# A minibinder against a bS18 alanine N-acetyltransferase

A tyrosine on one of the target's strands lies beneath the first helix of the starting binder, offering a broad ring to pack against and a hydroxyl for hydrogen bonding. The target is [ribosomal protein bS18]-alanine N-acetyltransferase from Microbacteriaceae, and the binder is a 66-residue miniprotein. Every structure and every effect on binding described here comes from computation, not experiment.

Target sequence: MLLETSIFVSDAWSPQLMAAELTNSTGYYLVVTSSAGEIVAYAGMLAPIGSPDSDIQTIAVAPGARRHGIARDLMQRMMAEAIDRGARETFLEVRVDNPGAQALYESLGFEGIAVRPRYYMPDGVDALVMRVRHRAPDTPAGGLS

Starting binder: SEFLKIRPLKELKSEEEKVSKQLKKMFKELYEEAKKKYPGNEEKISYAVERLEADEGTLLPILKNN

Predicted structure:
Amino acid sequence: MLLETSIFVSDAWSPQLMAAELTNSTGYYLVVTSSAGEIVAYAGMLAPIGSPDSDIQTIAVAPGARRHGIARDLMQRMMAEAIDRGARETFLEVRVDNPGAQALYESLGFEGIAVRPRYYMPDGVDALVMRVRHRAPDTPAGGLS
Amino acid sequence: SEFLKIRPLKELKSEEEKVSKQLKKMFKELYEEAKKKYPGNEEKISYAVERLEADEGTLLPILKNN
Repeated sequence: MLLETSIFVSDAWSPQLMAAELTNSTGYYLVVTSSAGEIVAYAGMLAPIGSPDSDIQTIAVAPGARRHGIARDLMQRMMAEAIDRGARETFLEVRVDNPGAQALYESLGFEGIAVRPRYYMPDGVDALVMRVRHRAPDTPAGGLS
Repeated sequence: SEFLKIRPLKELKSEEEKVSKQLKKMFKELYEEAKKKYPGNEEKISYAVERLEADEGTLLPILKNN
């Protein structure tokens, strides 16, 4: 839980964990392959069917594949799937010292809604919690807007 | 783009070992890039792999469970 992310990143992609994610009905994971068959990006979210909330879990683009709009395409596809599953909102966390990622998310309609102090360790950086709303909130419970 | 394909991971379920190997390769590339940025700082390197390559997106923690 402290500082073993790089070691456990390689274990996190074991065939066993991959198989578990493929059977997880709440998940939605994408890969991007080149014409040579190599994976150059991936992304994933948790979007339980019927839940009003969905959460971006991961998004990564290999260095050689950047600046082609891949991350934007992955985000848009994940948000479209969340909407199809009934989500009204998508959430993510991002470091406050990462303005490039924040700008991407803002361009997709995400807004900062909260700060989680010292969320990222070991350097103690805050997380900005961001949210995008996909459609009007549930009308029967929230009254008329 | 025409030379890049976005595919749901579920379409590749018969290829889990191959996909796992390729993802580990991609993360190794990200890790090596971060090592060049922050030489000798293993903690910063680990979090850079998760968060710093945001020209098009930021890597969130993999398989969050808390």

That tyrosine is target Y42. The binder brings a short strand and two helices to the site. Substitutions are always in the binder, and each mutant is built on and compared with the template, the best design so far.

## The strand and its neighboring helices

On the binder's strand, I6 packs against target L30, L74 and R77, while L59 in the second helix grazes target T58 and I59. What does I6->E + L59->Y do?

Prediction: Computed binding goes down, and no reliable pose emerges. Glutamate probably suits the leucine-lined patch poorly, even with an arginine nearby, though the bulkier tyrosine could also contribute.

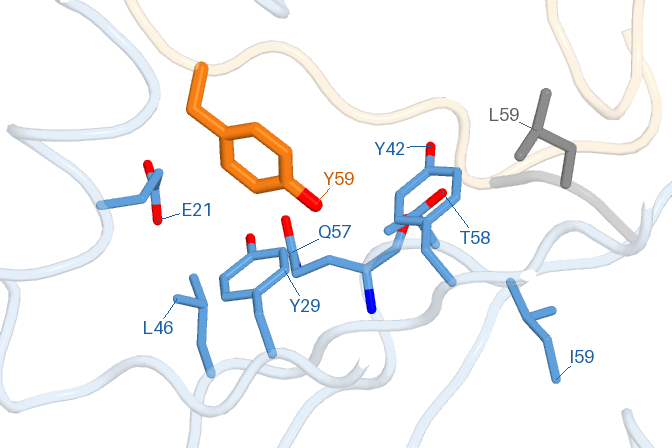
L59->Y near target Y29, Y42, T58 and I59, with the old side chain gray, the new one orange and target residues blue. The close-ups each come from a single predicted structure, whose polar contacts are dashed; the description keeps to bonds found in a majority of the models.

Binder R7 pairs its backbone with target V31, and binder L60 lightly brushes target Q57 and I59. How does R7->F + L60->M fare?

Prediction: Predicted affinity decreases, with the binder's placement uncertain. Phenylalanine can make the same backbone bond and L60 hardly participates, so the contacts do not explain the loss.

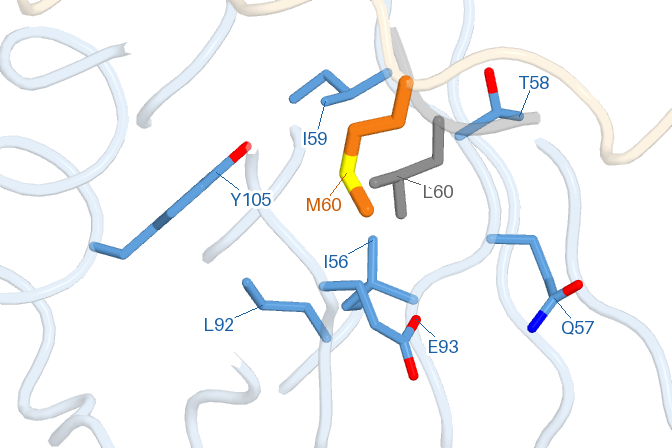
L60->M beside target Q57, T58 and I59.

In the first helix, F27 rests on target V9, W13, Y42 and A60; K44 in the second has no steady partner. Is there room for F27->W + K44->N?

Prediction: Computed binding is about the same, so neither is kept. In a shifted pose, the tryptophan packs on and hydrogen-bonds to target Y42 but leaves the other partners, and the asparagine skims target P122. Gains and losses plausibly cancel.

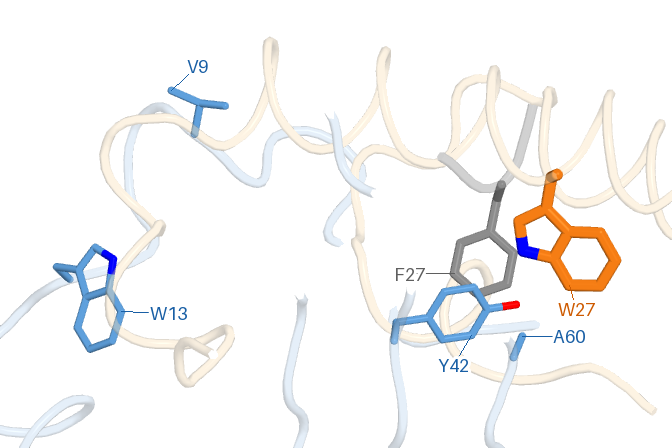
F27->W with target V9, W13, Y42 and A60.

Just past the strand, binder L9 packs on target M18, L22 and Y29 and bonds to the Y29 backbone. Binder S20 hydrogen-bonds to the backbone of target W13 and touches P15. What follows from L9->Y + S20->H?

Prediction: Affinity is predicted to decrease, and the model cannot settle on a pose. Both new side chains are larger, so crowding at either position is possible.

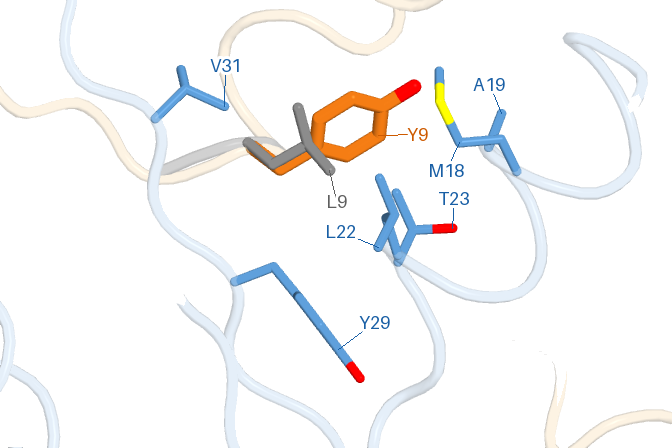
L9->Y among target M18, L22, Y29 and V31.

## The first helix along target I39

Binder Q22 hydrogen-bonds to the backbone of target G37 and lies against I39, while binder L23 packs on target W13, I39 and Y42. Can this surface take Q22->V + L23->R?

Prediction: Computed binding falls, leaving no dependable arrangement. Valine cannot make the side-chain hydrogen bond, and arginine brings charge into a nonpolar patch; either could be responsible.

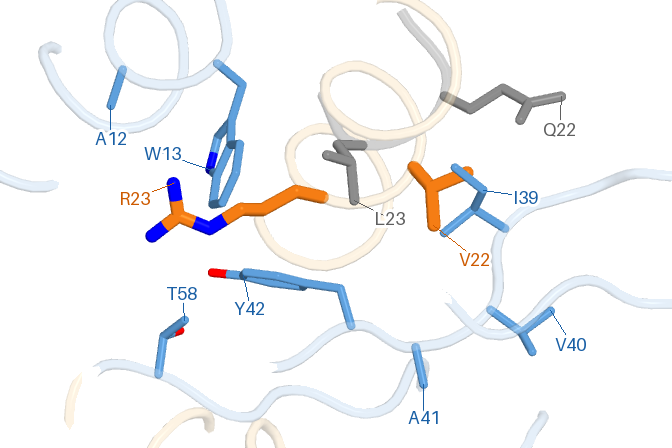
Q22->V + L23->R near target W13, I39 and Y42.

What about S20->A + Q22->A, which trims the side chains bonded to the backbone at target W13 and G37?

Prediction: Predicted affinity drops, and the docking is uncertain. Alanine suits a helix but has no polar tip, so these bonds may help position the starting binder.

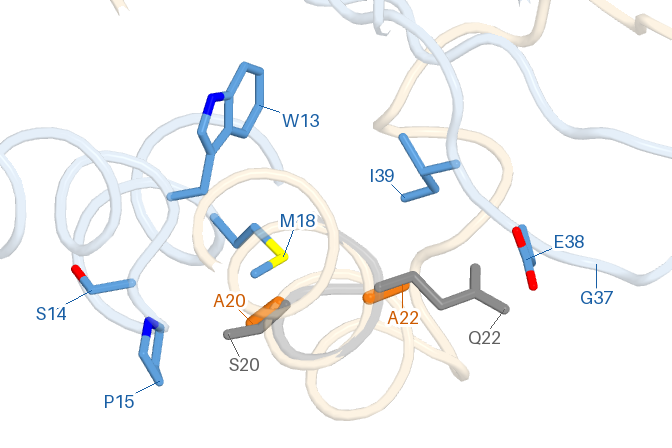
S20->A + Q22->A with target W13, P15, G37 and I39.

Q22->N + L60->Y shortens the amide that reaches target G37 and enlarges the residue brushing target Q57 and I59. What happens?

Prediction: There is little change in computed binding, and the template stays. Although the pose shifts, asparagine retains the G37 bond and I39 packing, and tyrosine only grazes target I59. Preserving the amide probably preserves its role.

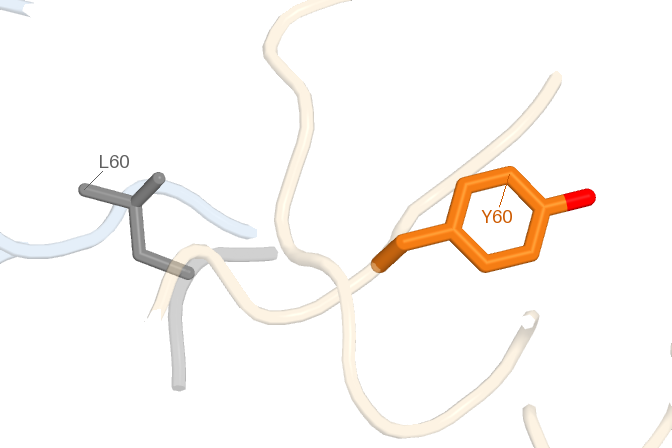
L60->Y, with no target residue close enough to be drawn.

Binder V19 sits against target M18 and I39, and binder L52 has only a glancing contact with target N98. How does the complex respond to V19->F + L52->Q?

Prediction: Computed binding goes down, without a trustworthy pose. The ring may be too big for valine's space, or glutamine may weaken the binder's own helix packing.

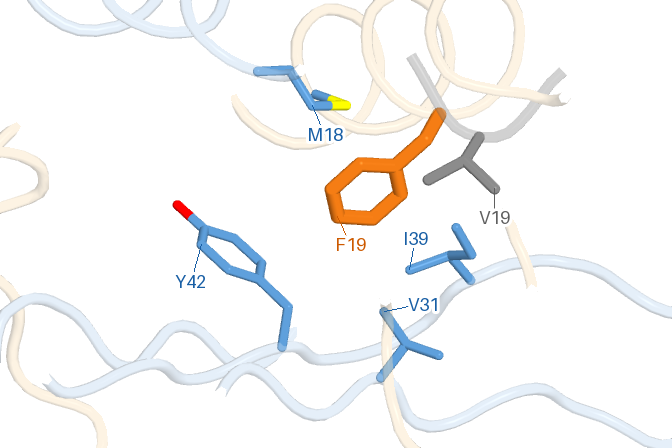
V19->F near target M18, V31, I39 and Y42.

## The amino terminus and the second helix

Binder E2 has no steady contact, and binder K5 pairs with target T33 through the backbone. Does E2->M + K5->E matter?

Prediction: Predicted affinity is essentially unchanged, and neither substitution is adopted. The pose moves, methionine reaches target A65, and the T33 bond persists. Backbone pairing likely explains why reversing the charge is tolerated.

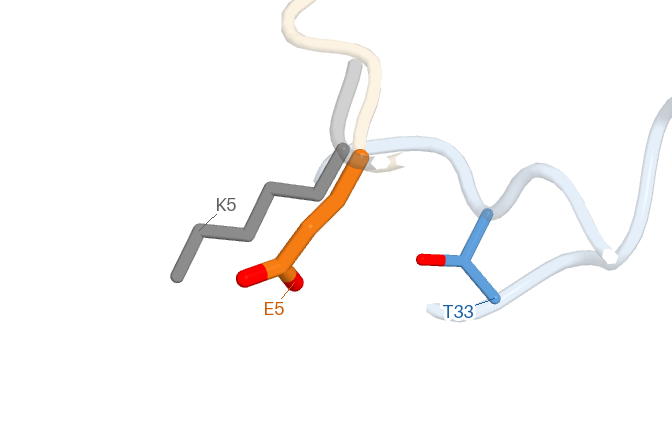
K5->E beside target T33.

On the second helix, E43 just reaches target P122, and D55 forms a salt bridge with target R67. What comes of trading both acids for nonpolar residues in E43->I + D55->V?

Prediction: Predicted affinity increases, and this mutant becomes the template. The pose shifts, with isoleucine on target P122 and D123 and valine on target Y42 and T58. Binder L59 gains target Y29, while binder L9 and E16 leave target M18. Burying nonpolar surface apparently outweighs the lost salt bridge, though the credit cannot be divided.

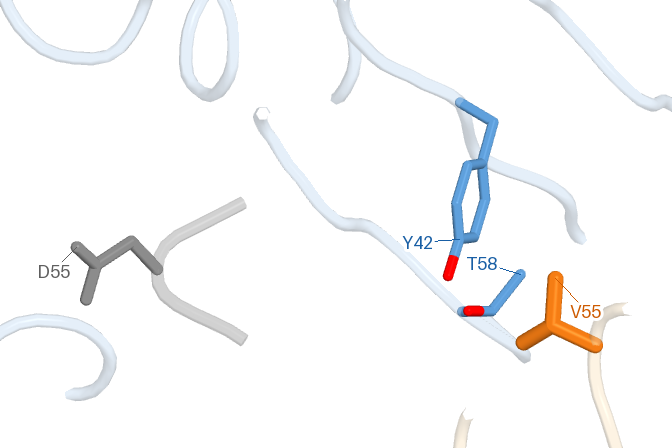
D55->V with target Y42 and T58.

Binder K5 still pairs with target T33, and A48 in the second helix has no lasting contact. What does K5->E + A48->F bring?

Prediction: Computed binding goes up sharply, and both substitutions join the template. Phenylalanine packs on target I7 and F8, binder L30 and E33 also gain I7, and position 5 adds a hydrogen bond from its backbone to target T33. The ring probably gives the target's amino-terminal loop a surface to rest on. K5->E appeared earlier in a neutral mutant, which points toward F48 without isolating it.

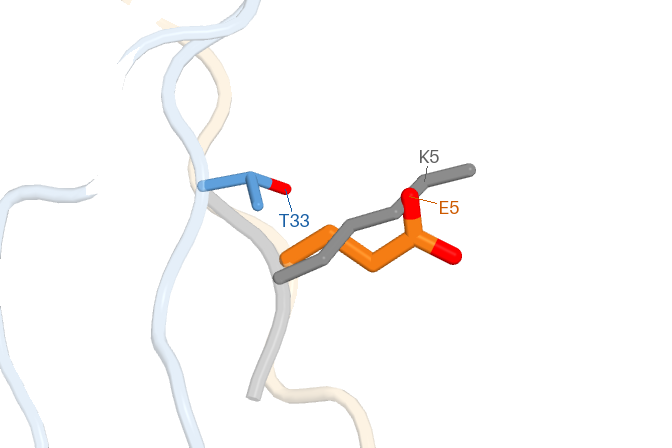
K5->E next to target T33.

## Charged positions on both helices

In this template, Q22 packs on target E38 and I39. Binder E33 touches target I7 and P63 and forms a salt bridge with R66. Is Q22->E + E33->D tolerated?

Prediction: Predicted affinity decreases steeply, and no convincing pose is found. Aspartate may be too short for the contacts of E33, while the new glutamate puts like charge beside target E38.

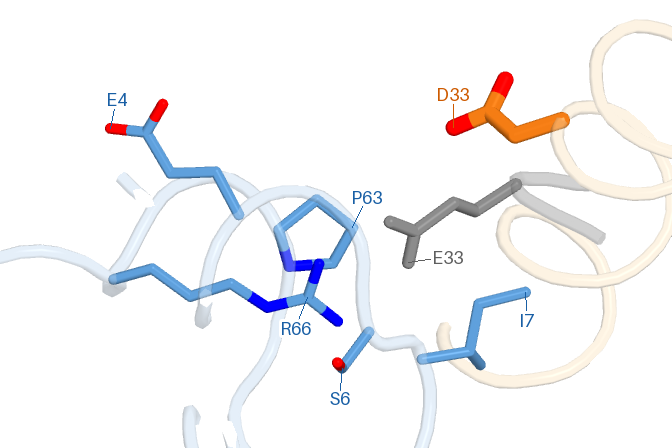
E33->D near target I7, P63 and R66.

Binder R51 now packs on target F8, D11 and W13 and makes a salt bridge with D11; binder E2 brushes target S35. What is the effect of E2->M + R51->K?

Prediction: A large drop in computed binding follows. The pose shifts, methionine meets target A65, and lysine has no steady partner. Binder L30, E33 and K37 also lose their hold on target I7 and T5. Arginine's flat, charged tip probably combines packing and pairing in a way lysine cannot.

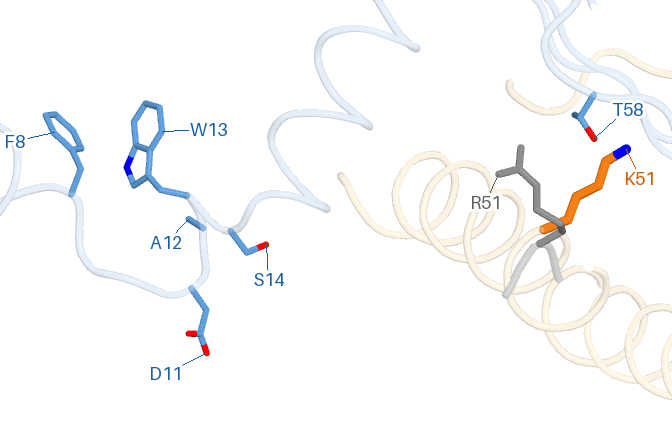
R51->K with target F8, D11 and W13.

Binder K37 packs on target T5 and bonds to its backbone, while binder V55 lies on target W13 and Y42. Where does K37->E + V55->D lead?

Prediction: Computed binding goes far down, with the pose unresolved. Glutamate cannot donate lysine's hydrogen bond, and aspartate would face aromatic rings, so both may be costly.

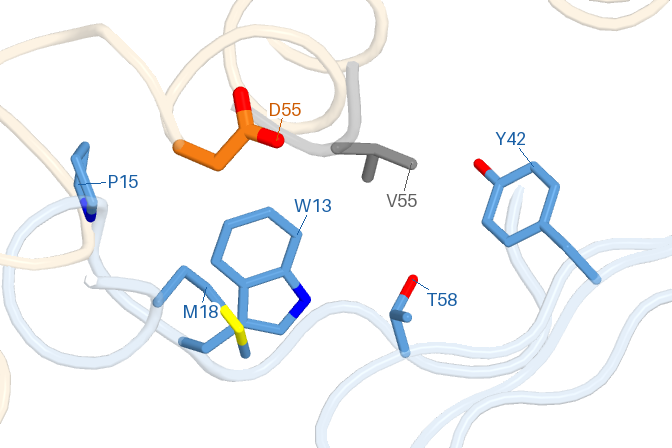
V55->D near target W13, Y42 and T58.

And E2->M + V55->D, which alters the light contact with target S35 along with the valine on target W13 and Y42?

Prediction: Predicted affinity is much lower, and the binder cannot be placed reliably. E2->M was tolerated in an earlier mutant, so suspicion falls on aspartate. The starting binder carries it too, but with target R67 as a partner, which this template's position 55 does not contact.

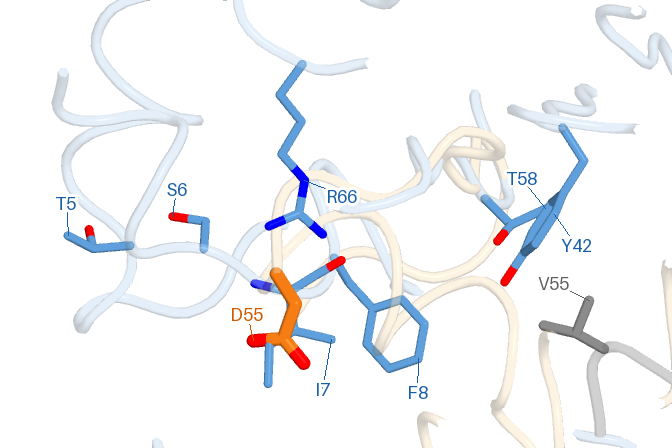
V55->D with target F8, Y42 and T58.

How does Q22->E + R51->K behave, changing the residue on target E38 and I39 together with the one on target F8, D11 and W13?

Prediction: Computed binding falls heavily. In the shifted pose, glutamate keeps its packing, but lysine has no stable contact, and the grip on target T5 and I7 loosens. The resemblance to the previous lysine mutant implicates position 51.

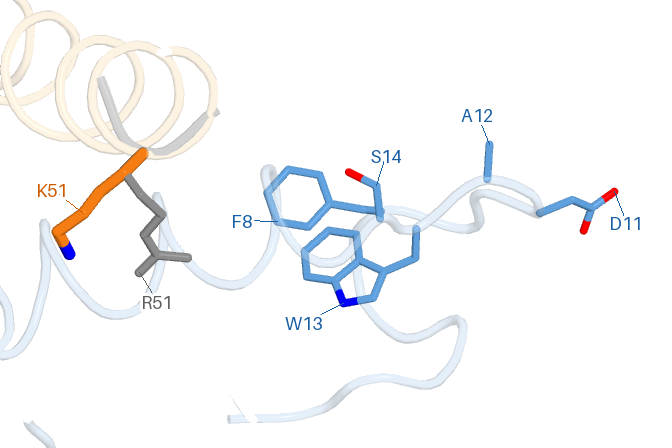
R51->K beside target F8, D11 and W13.

Binder I43 rests on target P122 and D123, and R51 on the surface around target D11. What results from I43->E + R51->K?

Prediction: Predicted affinity decreases, though less than in the other lysine mutants. Glutamate only skims target P122. Lysine keeps the D11 salt bridge here but lacks the packing on F8 and W13, suggesting that charge alone is not enough.

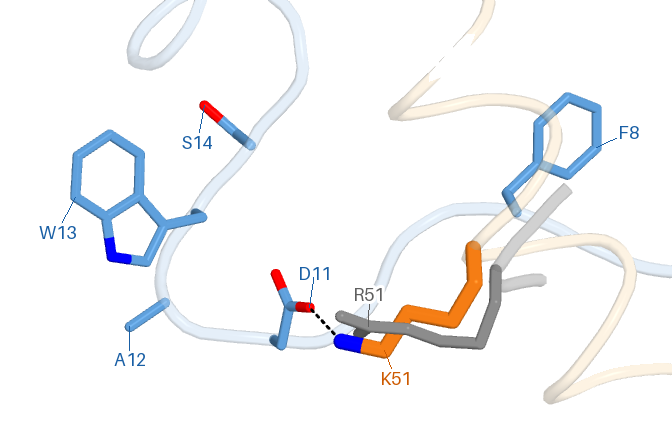
R51->K near target F8, D11, A12 and W13.

## The middle of the first helix

Binder M26 lies across target I39 through Y42 and A60 through A62, and binder L30 packs on target I7. What do the new shapes in M26->F + L30->I do?

Prediction: Computed binding goes down substantially. Phenylalanine keeps methionine's partners, but the pose shifts, and isoleucine leaves I7 to graze target A60 through P63. Binder E33 and K37 lose target I7 and T5 as well. The rigid ring or isoleucine's branch near the backbone may displace the helix.

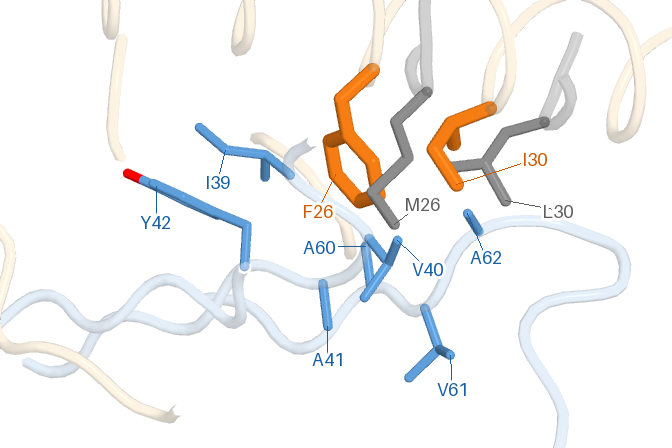
M26->F + L30->I over target I39 through Y42 and A60 through A62.

## What this target wants

The best design carries K5->E + E43->I + A48->F + D55->V. Its predicted affinity is far higher than that of the start, and its modelled interface is confident.

Final binder: SEFLEIRPLKELKSEEEKVSKQLKKMFKELYEEAKKKYPGNEIKISYFVERLEAVEGTLLPILKNN

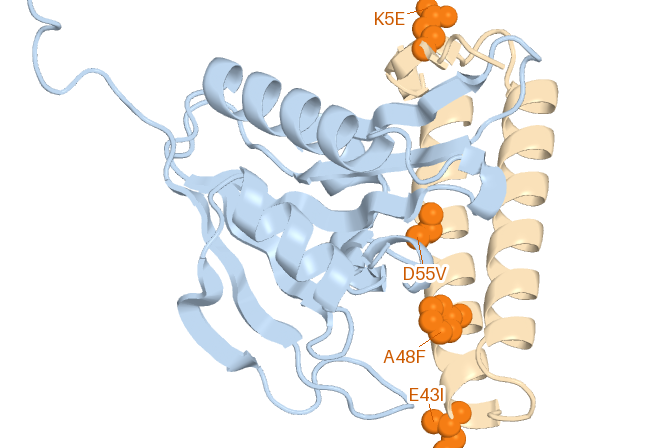
The whole final complex, with the target pale blue, the binder pale orange and side chains that differ from the start as orange spheres.

The predictions favor a strand paired with target Y29, V31 and T33, with nonpolar I6 against the target's leucines. On the first helix, they favor nonpolar L23, flexible M26 and an aromatic residue at 27 over target I39 and Y42. Binder L30, E33 and K37 hold the target's amino terminus, with E33 also reaching target R66.

On the second helix, they favor nonpolar I43 by target P122, aromatic F48 on target I7 and F8, arginine at 51 for both target D11 and the neighboring rings, and nonpolar V55 on target W13 and Y42.

They argue against charge at binder positions 6, 23 and 55, extra bulk at 9 and 19, and seemingly conservative swaps such as R51->K, E33->D and L30->I. All substitutions come in pairs, so these single-position preferences remain inferences, best supported at 51 and 55.